How does a binder grip a surface where opposite charges sit side by side? On this DUF2622 domain-containing protein from Pseudomonadota, the site centres on a helix and an adjoining loop that mix carboxylates, arginines and a small alanine. Covering charged groups costs them their water, so a binder needs to offer polar partners in return.

Target sequence: MANFTVRVELHNASSNDYENLHERMEAADFSRTITTTSGEVYHLPNAEYSYSGNKTIEYVRDLARDTAKRVKPNPAILVTKSDGTRRWSGLDED

Starting nanobody (VHH): DVQLQESGGGLVQAGGSLRLSCAASGSLFAFEAVGWWRQAPGKEREFVARIRPDGNTRLADSVKGRFTISIDSAENTLALQMNRLKPEDTAVYYCFAMGEPIYWGQGTQVTVSS

Predicted complex (target, then binder):
């Protein structure tokens, strides 16, 4: 089981396009939140997502790209596979 | 195009249960996922749950252990069983079907009193 951080940038996109993106990404198992070991839930920065699964990084990248391009063509996708704990500052709680 | 119609919303006391249903004019199995979002007053829409044609489910962390999502294939209806309801669950609940475009129901109000 691996954790991935996914960043998506849509080009020439409206706020409605990003709302549509969030809806589609959630349905495809990309969460807008991370949960701490103590159970606290934080929102990731806008258009960043968490994906957990026993998948290759290429699979996660392709899934994110295919999901996002249904909203706008040629989305920018960056996927990073976590090799450990993530750290953050300034995220909104739940 | 697909028509989605929610039912089962209403007023319930905290700790109680409700079962939401969503009827579809076309096969729910034709979509890559079907499920529920909700929107509380003054808040952004929030993912609740989705189910895929193969029966795989995912629920938001805030409702895990309390809500169950299912499809009745014979009735072609999507259900959300909501147990141990809290005031925080108060929202308009929307059924969705992930197609091109995304299809949405009109929403059903769920109000949980303390």
């Amino acid at each position: 089981m691996a954790n991935f951080t996914v960043r998506v940038e849509l080009h020439n996109a409206s706020s409605n396009d990003y709302e549509n993106l969030h809806e589609r990404m959630e349905a495809a198992d990309f969460s807008r939140t991370i949960t701490t070991t103590s159970g606290e839930v934080y929102h990731l920065p806008n258009a960043e997502y968490s994906y957990s699964g026993n998948k290759t990084i290429e699979y996660v990248r392709d899934l994110a790209r295919d999901t996002a391009k249904r909203v706008k063509p040629n989305p920018a996708i960056l996927v990073t596979k976590s090799d450990g704990t993530r750290r953050w500052s300034g995220l909104d709680e739940d | 195009d697909v028509q989605l119609q929610e039912s089962g919303g209403g007023l319930v006391q905290a700790g109680g249960s409700l079962r939401l249903s969503c009827a579809a004019s076309g096969s729910l199995f034709a979509f890559e996922a079907v499920g529920w979002w909700r929107q509380a007053p003054g808040k952004e829409r929030e993912f609740v749950a989705r189910i895929r044609p193969d029966g795989n489910t995912r629920l938001a962390d805030s409702v895990k252990g309390r809500f169950t999502i299912s499809i009745d294939s014979a009735e072609n209806t999507l259900a959300l069983q909501m147990n141990r309801l809290k005031p925080e669950d108060t929202a308009v609940y929307y059924c969705f079907a992930m197609g091109e475009p995304i299809y949405w129901g009109q929403g059903t109000q769920v109000t949980v009193s303390s």

Numbering runs sequentially along each chain, not by an antibody scheme. Every structure here is modelled, and every verdict on binding is a prediction drawn from those models, not a measurement.

At the start, the binder's CDR2 arginines face target Glu26 and Asp29, its CDR3 lies against target Arg24, and its Glu32 and Glu100 pair with target Arg70. Framework aromatics cover target Glu23 and Glu26. All mutations are in the binder, and each mutant is compared with its parent, the best design so far.

Problem: What does p.Glu32Gly + p.Arg50Ile + p.Ile102Thr, one mutation in each CDR, do?

Solution: It is predicted to be very harmful. In the parent, Glu32 forms a salt bridge with target Arg70, Arg50 forms one with target Asp29, and Ile102 rests on target Arg24. The mutant cannot be placed reliably, and no single mutation can be blamed.

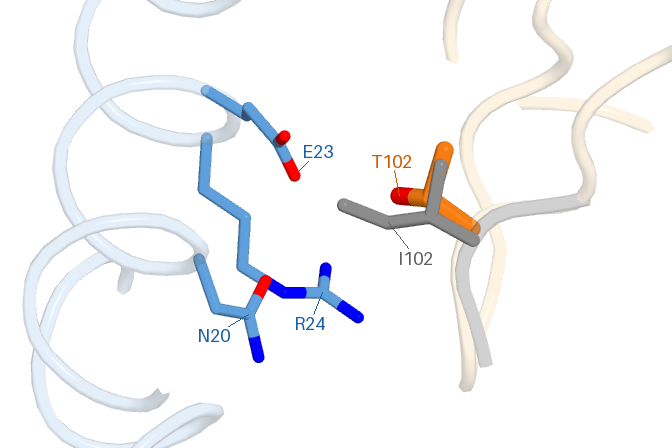
Binder p.Ile102Thr is overlaid on the parent's pose, with the old side chain gray, the new one orange, and target Asn20, Glu23 and Arg24 blue. Here and below, any dashes link polar atoms that lie close in one sampled model; only those that persist from model to model count as bonds in the text.

Problem: How does p.Arg58Lys + p.Gly99Asn, in CDR2 and CDR3, fare?

Solution: It comes out ahead in the prediction and becomes the parent. Lys58 keeps arginine's salt bridge and backbone hydrogen bond to target Glu26, gives up the bridge to target Asp29, and adds a bond to the backbone of target Phe30. Asn99, like glycine, bonds to target Arg24 through its own backbone. Binder Arg52 and Met98 also gain contact with target Ala27. Either mutation could be responsible.

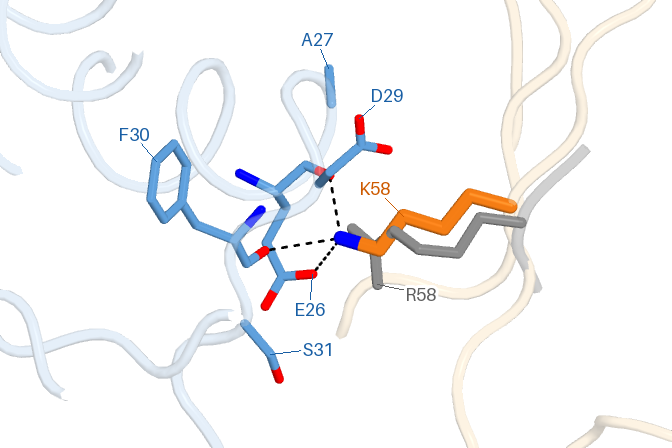
Binder p.Arg58Lys appears with target Glu26, Asp29 and Phe30.

Problem: What follows from p.Arg52Gln + p.Met98Asp, in CDR2 and CDR3?

Solution: The result is a large predicted loss, with no dependable binding pose. Gln52 lacks the charge that pairs Arg52 with target Asp29, while Asp98 puts a carboxylate where methionine packs against target Arg24 and Ala27. Both changes plausibly suit this largely acidic patch poorly.

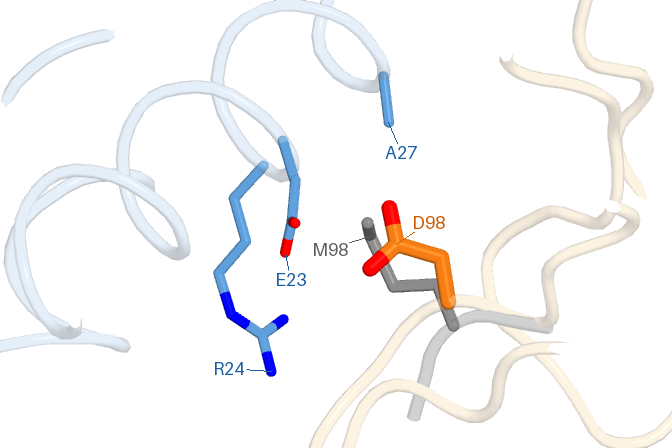
Binder p.Met98Asp is overlaid on the parent's pose beside target Glu23, Arg24 and Ala27.

Problem: What does p.Arg50Ser do alone in CDR2?

Solution: Predicted affinity is far lower. Arg50 bridges to target Asp29 and hydrogen-bonds to the backbone of target Ala27, whereas the mutant finds no convincing placement. Short, neutral serine probably cannot stand in for the long, charged side chain.

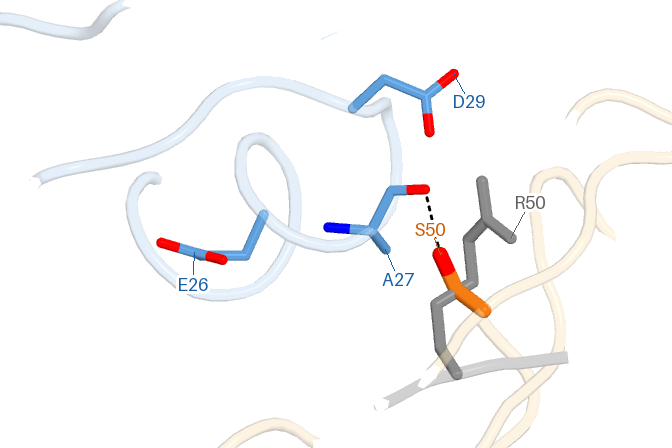
Binder p.Arg50Ser is shown with target Glu26, Ala27 and Asp29.

Problem: How does p.Glu32Trp + p.Lys58Val, in CDR1 and CDR2, compare with the parent?

Solution: It falls far behind in the prediction, and its pose is uncertain. Hydrophobic side chains replace the charged partners of target Arg70 and Glu26. Lost charge pairing is a likely cause, though tryptophan's bulk may also matter.

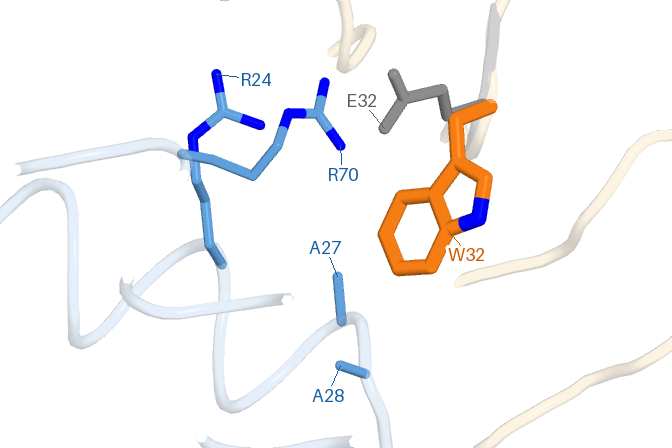
Binder p.Glu32Trp is laid onto the parent's pose near target Arg24 and Arg70.

Problem: What happens with p.Glu100Asp + p.Pro101Leu + p.Ile102Tyr in CDR3?

Solution: The combination is predicted to be very harmful. The parent's Glu100 bridges to target Arg24 and Arg70, Pro101 grazes target Arg24, and Ile102 lies against target Glu23 and Arg24. Changing these neighbours together may reshape the loop, but there is no trustworthy pose to confirm it.

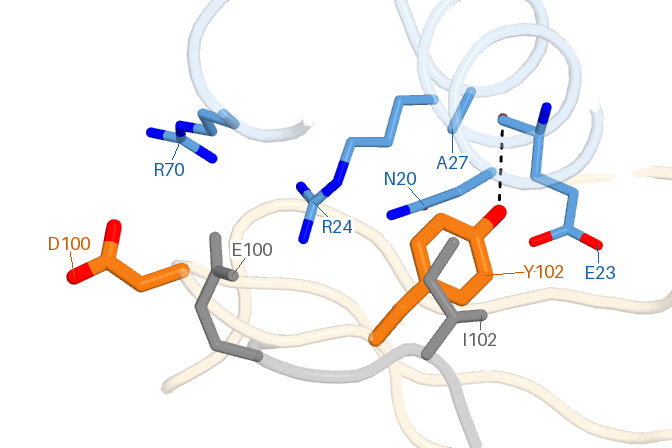
Binder p.Ile102Tyr and p.Glu100Asp appear with target Glu23, Arg24 and Arg70.

Problem: What comes of exchanging CDR2 cations with p.Arg52Lys + p.Lys58Arg?

Solution: This is a predicted loss. Lys52 only brushes target Ala27, losing arginine's bond to that backbone and its bridge to target Asp29. Arg58 holds target Glu26 but drops the bond to target Phe30. Net charge is unchanged, which suggests that side-chain geometry matters.

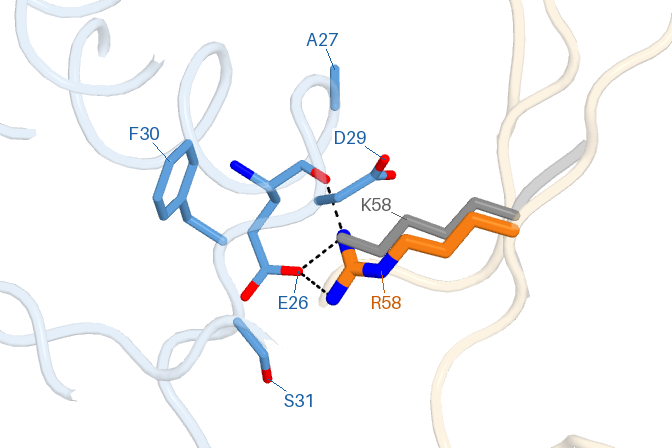
Binder p.Lys58Arg is drawn with target Glu26, Asp29 and Phe30.

Problem: What is the effect of p.Ala30Ser + p.Met98Ile + p.Pro101Asn, in CDR1 and CDR3?

Solution: Predicted affinity is higher, and all three mutations carry forward. Their own contacts hardly change: Ser30 has no stable partner, Ile98 still covers target Arg24 and Ala27, and Asn101 skims target Arg24. Nearby, binder Phe96 meets target Ala27, and the backbones of binder Asn99 and Glu100 gain bonds to target Arg70 and Arg24, respectively. Binder Trp37, Arg52 and Lys58 lose some contact. CDR3 may settle more favorably, though no mutation can be credited alone.

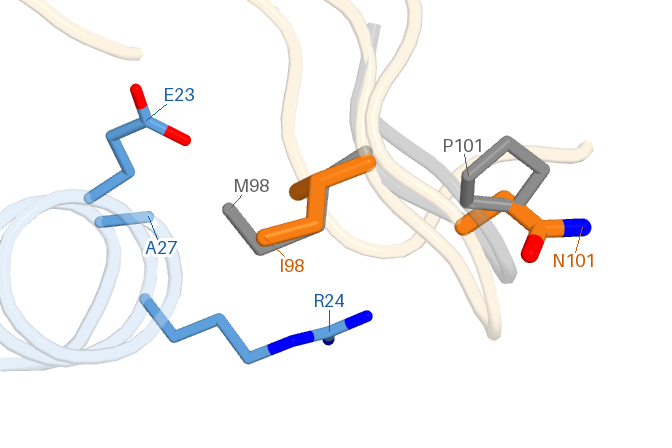
Binder p.Met98Ile and p.Pro101Asn are shown beside target Glu23, Arg24 and Ala27.

Problem: What does p.Glu100Asp do by itself?

Solution: It is predicted to be harmless, about level with the parent, which stays. Glu100 now bonds to target Arg24 through its backbone. The shorter Asp100 keeps that bond and adds a salt bridge to target Arg70, so an extra bridge need not bring a predicted gain.

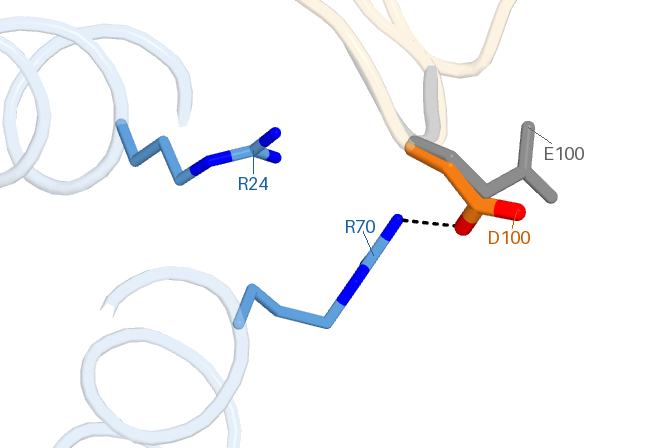
Binder p.Glu100Asp appears with target Arg24 and Arg70.

Problem: Where does p.Arg52Gln + p.Asn101Ser land?

Solution: It comes out behind in the prediction. Neutral Gln52 loses the bridge to target Asp29 and merely grazes target Ala27. Ser101 remains as marginal as asparagine, making the lost bridge the likelier cause.

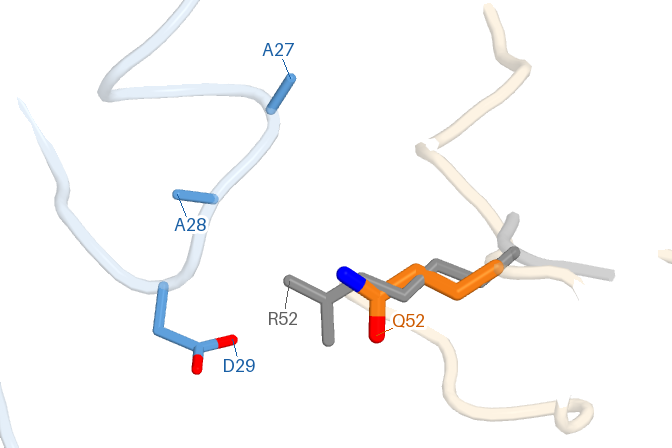
Binder p.Arg52Gln is drawn with target Ala27, Ala28 and Asp29.

Problem: How does p.Arg50Gly fare?

Solution: It brings a large predicted loss. Arg50 packs against target Ala27, bonds to its backbone and pairs with target Asp29, while glycine makes no lasting contact. The arginine side chain appears to be an anchor.

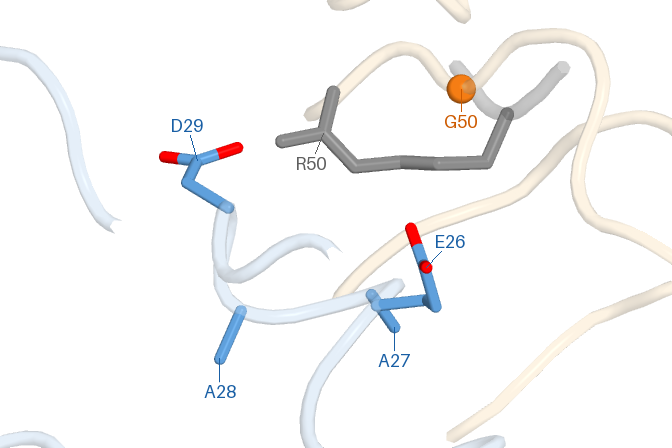
Binder p.Arg50Gly is shown near target Glu26, Ala27 and Asp29.

Problem: What does p.Phe96Ala do at the base of CDR3?

Solution: It is predicted to be helpful and gives the next parent. Ala96 gives up phenylalanine's contact with target Ala27, and binder Trp37 shifts its packing from target Glu26 to Ala27. Binder Ile98 and Ile102 lose some packing. Removing the ring may let Trp37 sit better, but the contacts do not fully explain the result.

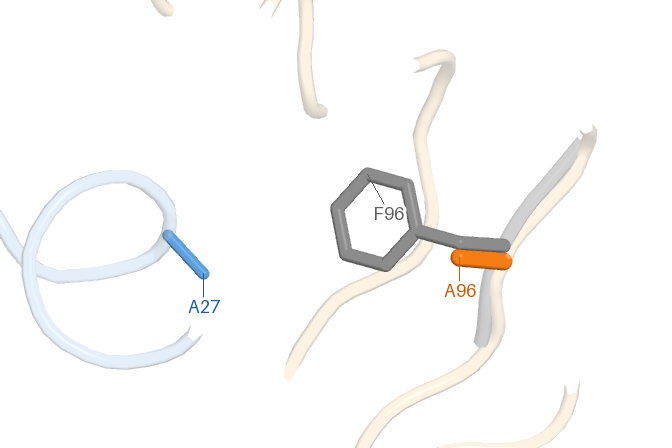
Binder p.Phe96Ala appears beside target Ala27.

Problem: What follows from p.Arg50Pro + p.Ile98Leu?

Solution: Predicted affinity is much lower, and no reliable pose emerges. Proline cannot reproduce arginine's bonds to target Ala27 and Asp29, and it may distort the binder's strand. Ile98 now has only glancing contact with the target, so position 50 is the stronger suspect.

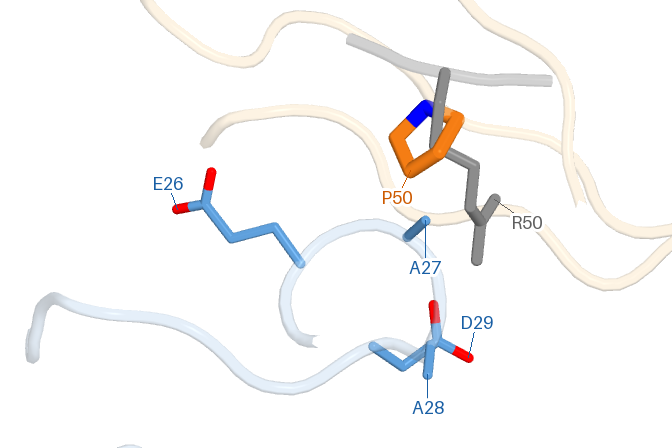
Binder p.Arg50Pro is drawn with target Glu26, Ala27 and Asp29.

Problem: How does p.Arg50Lys + p.Asn101Phe compare?

Solution: It comes out far behind in the prediction. Yet Lys50 keeps arginine's contacts with target Ala27 and Asp29, and Phe101 still just skims target Arg24. Elsewhere, binder Trp37 loses its packing against target Glu23 and Ala27, and Lys58 its backbone bond to target Glu26, although Arg52 gains one to target Ala27. Either mutation may disturb the wider fit.

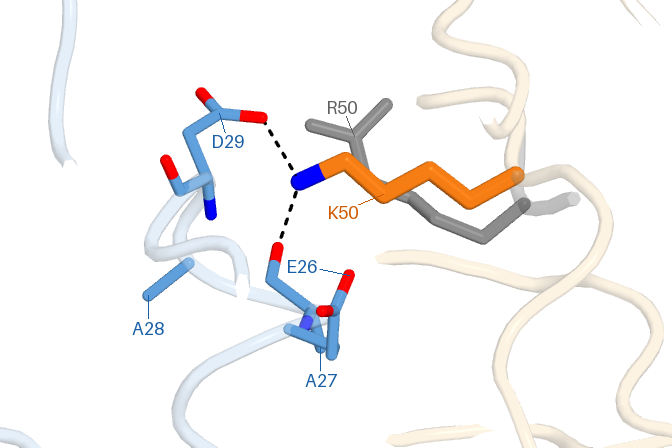
Binder p.Arg50Lys appears with target Glu26, Ala27 and Asp29.

Problem: What does an aromatic ring do in p.Arg50Phe?

Solution: It is predicted to be very harmful. Phe50 still lies against target Ala27 but makes neither the backbone bond nor the bridge to target Asp29. Binder Trp37 leaves target Ala27 as Arg52 bonds to it. Packing alone seems insufficient at position 50.

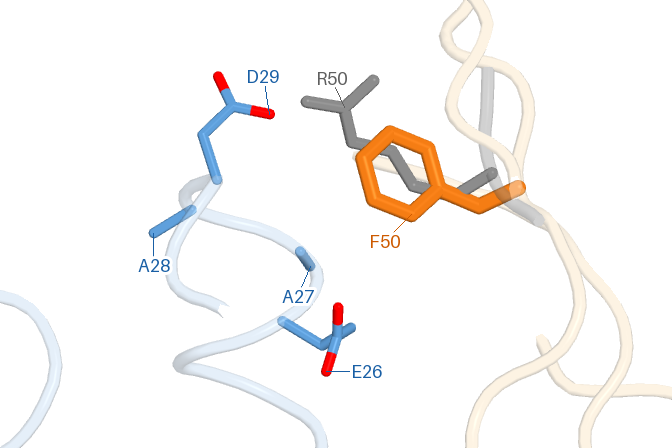
Binder p.Arg50Phe is shown beside target Ala27, Ala28 and Asp29.

Problem: What happens with p.Arg50Trp + p.Ile102Trp?

Solution: The predicted loss is large, and the mutant cannot be positioned with confidence. Bulky rings replace both the arginine paired with target Asp29 and the isoleucine resting on target Arg24. Lost charge and crowding may both contribute.

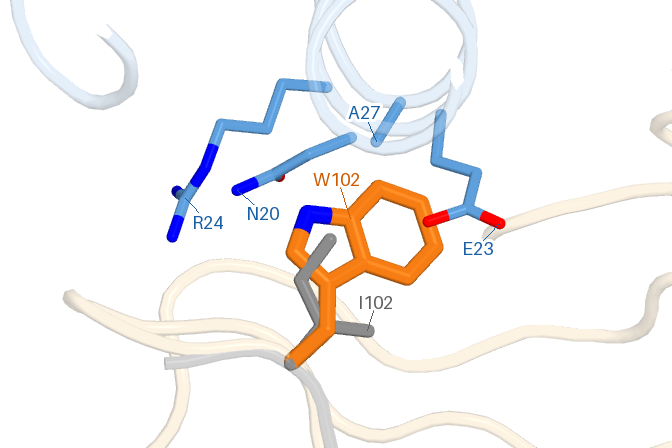
Binder p.Ile102Trp is overlaid on the parent's pose near target Asn20, Glu23 and Arg24.

The best design carries p.Ala30Ser + p.Arg58Lys + p.Phe96Ala + p.Met98Ile + p.Gly99Asn + p.Pro101Asn. Its interface is confidently modelled, and its predicted affinity is far higher than the starting nanobody's.

Final sequence: DVQLQESGGGLVQAGGSLRLSCAASGSLFSFEAVGWWRQAPGKEREFVARIRPDGNTKLADSVKGRFTISIDSAENTLALQMNRLKPEDTAVYYCAAINENIYWGQGTQVTVSS

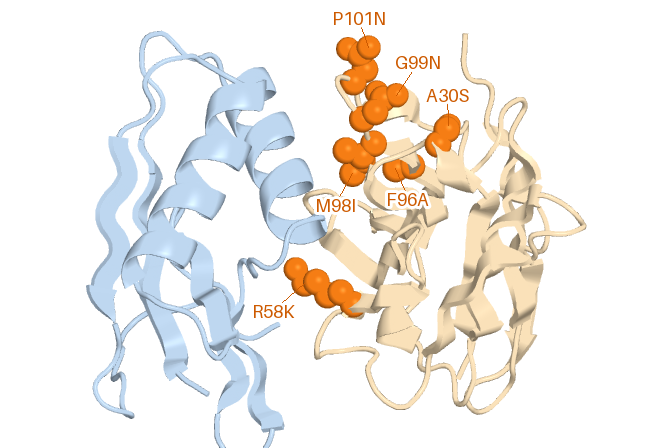
The whole final complex shows the target in pale blue and the binder in pale orange, with side chains that differ from the start as orange spheres.

For this target, the predictions favor a positively charged CDR2. Binder Arg50, reaching target Asp29 and the Ala27 backbone, has the firmest support. Arg52 facing target Asp29 and Lys58 facing target Glu26 are supported only by combined mutations.

In CDR3, they favor small Ala96 over phenylalanine and accept either acidic residue at position 100, with the loop's backbone bonding to target Arg24 and Arg70. The best model also keeps binder Glu32 paired with target Arg70, Ile102 against target Arg24, and framework Trp37, Phe47 and Trp104 on the target helix, though none is tested alone. Above all, the predictions argue against small or hydrophobic replacements for Arg50, and against assuming that lysine and arginine are interchangeable.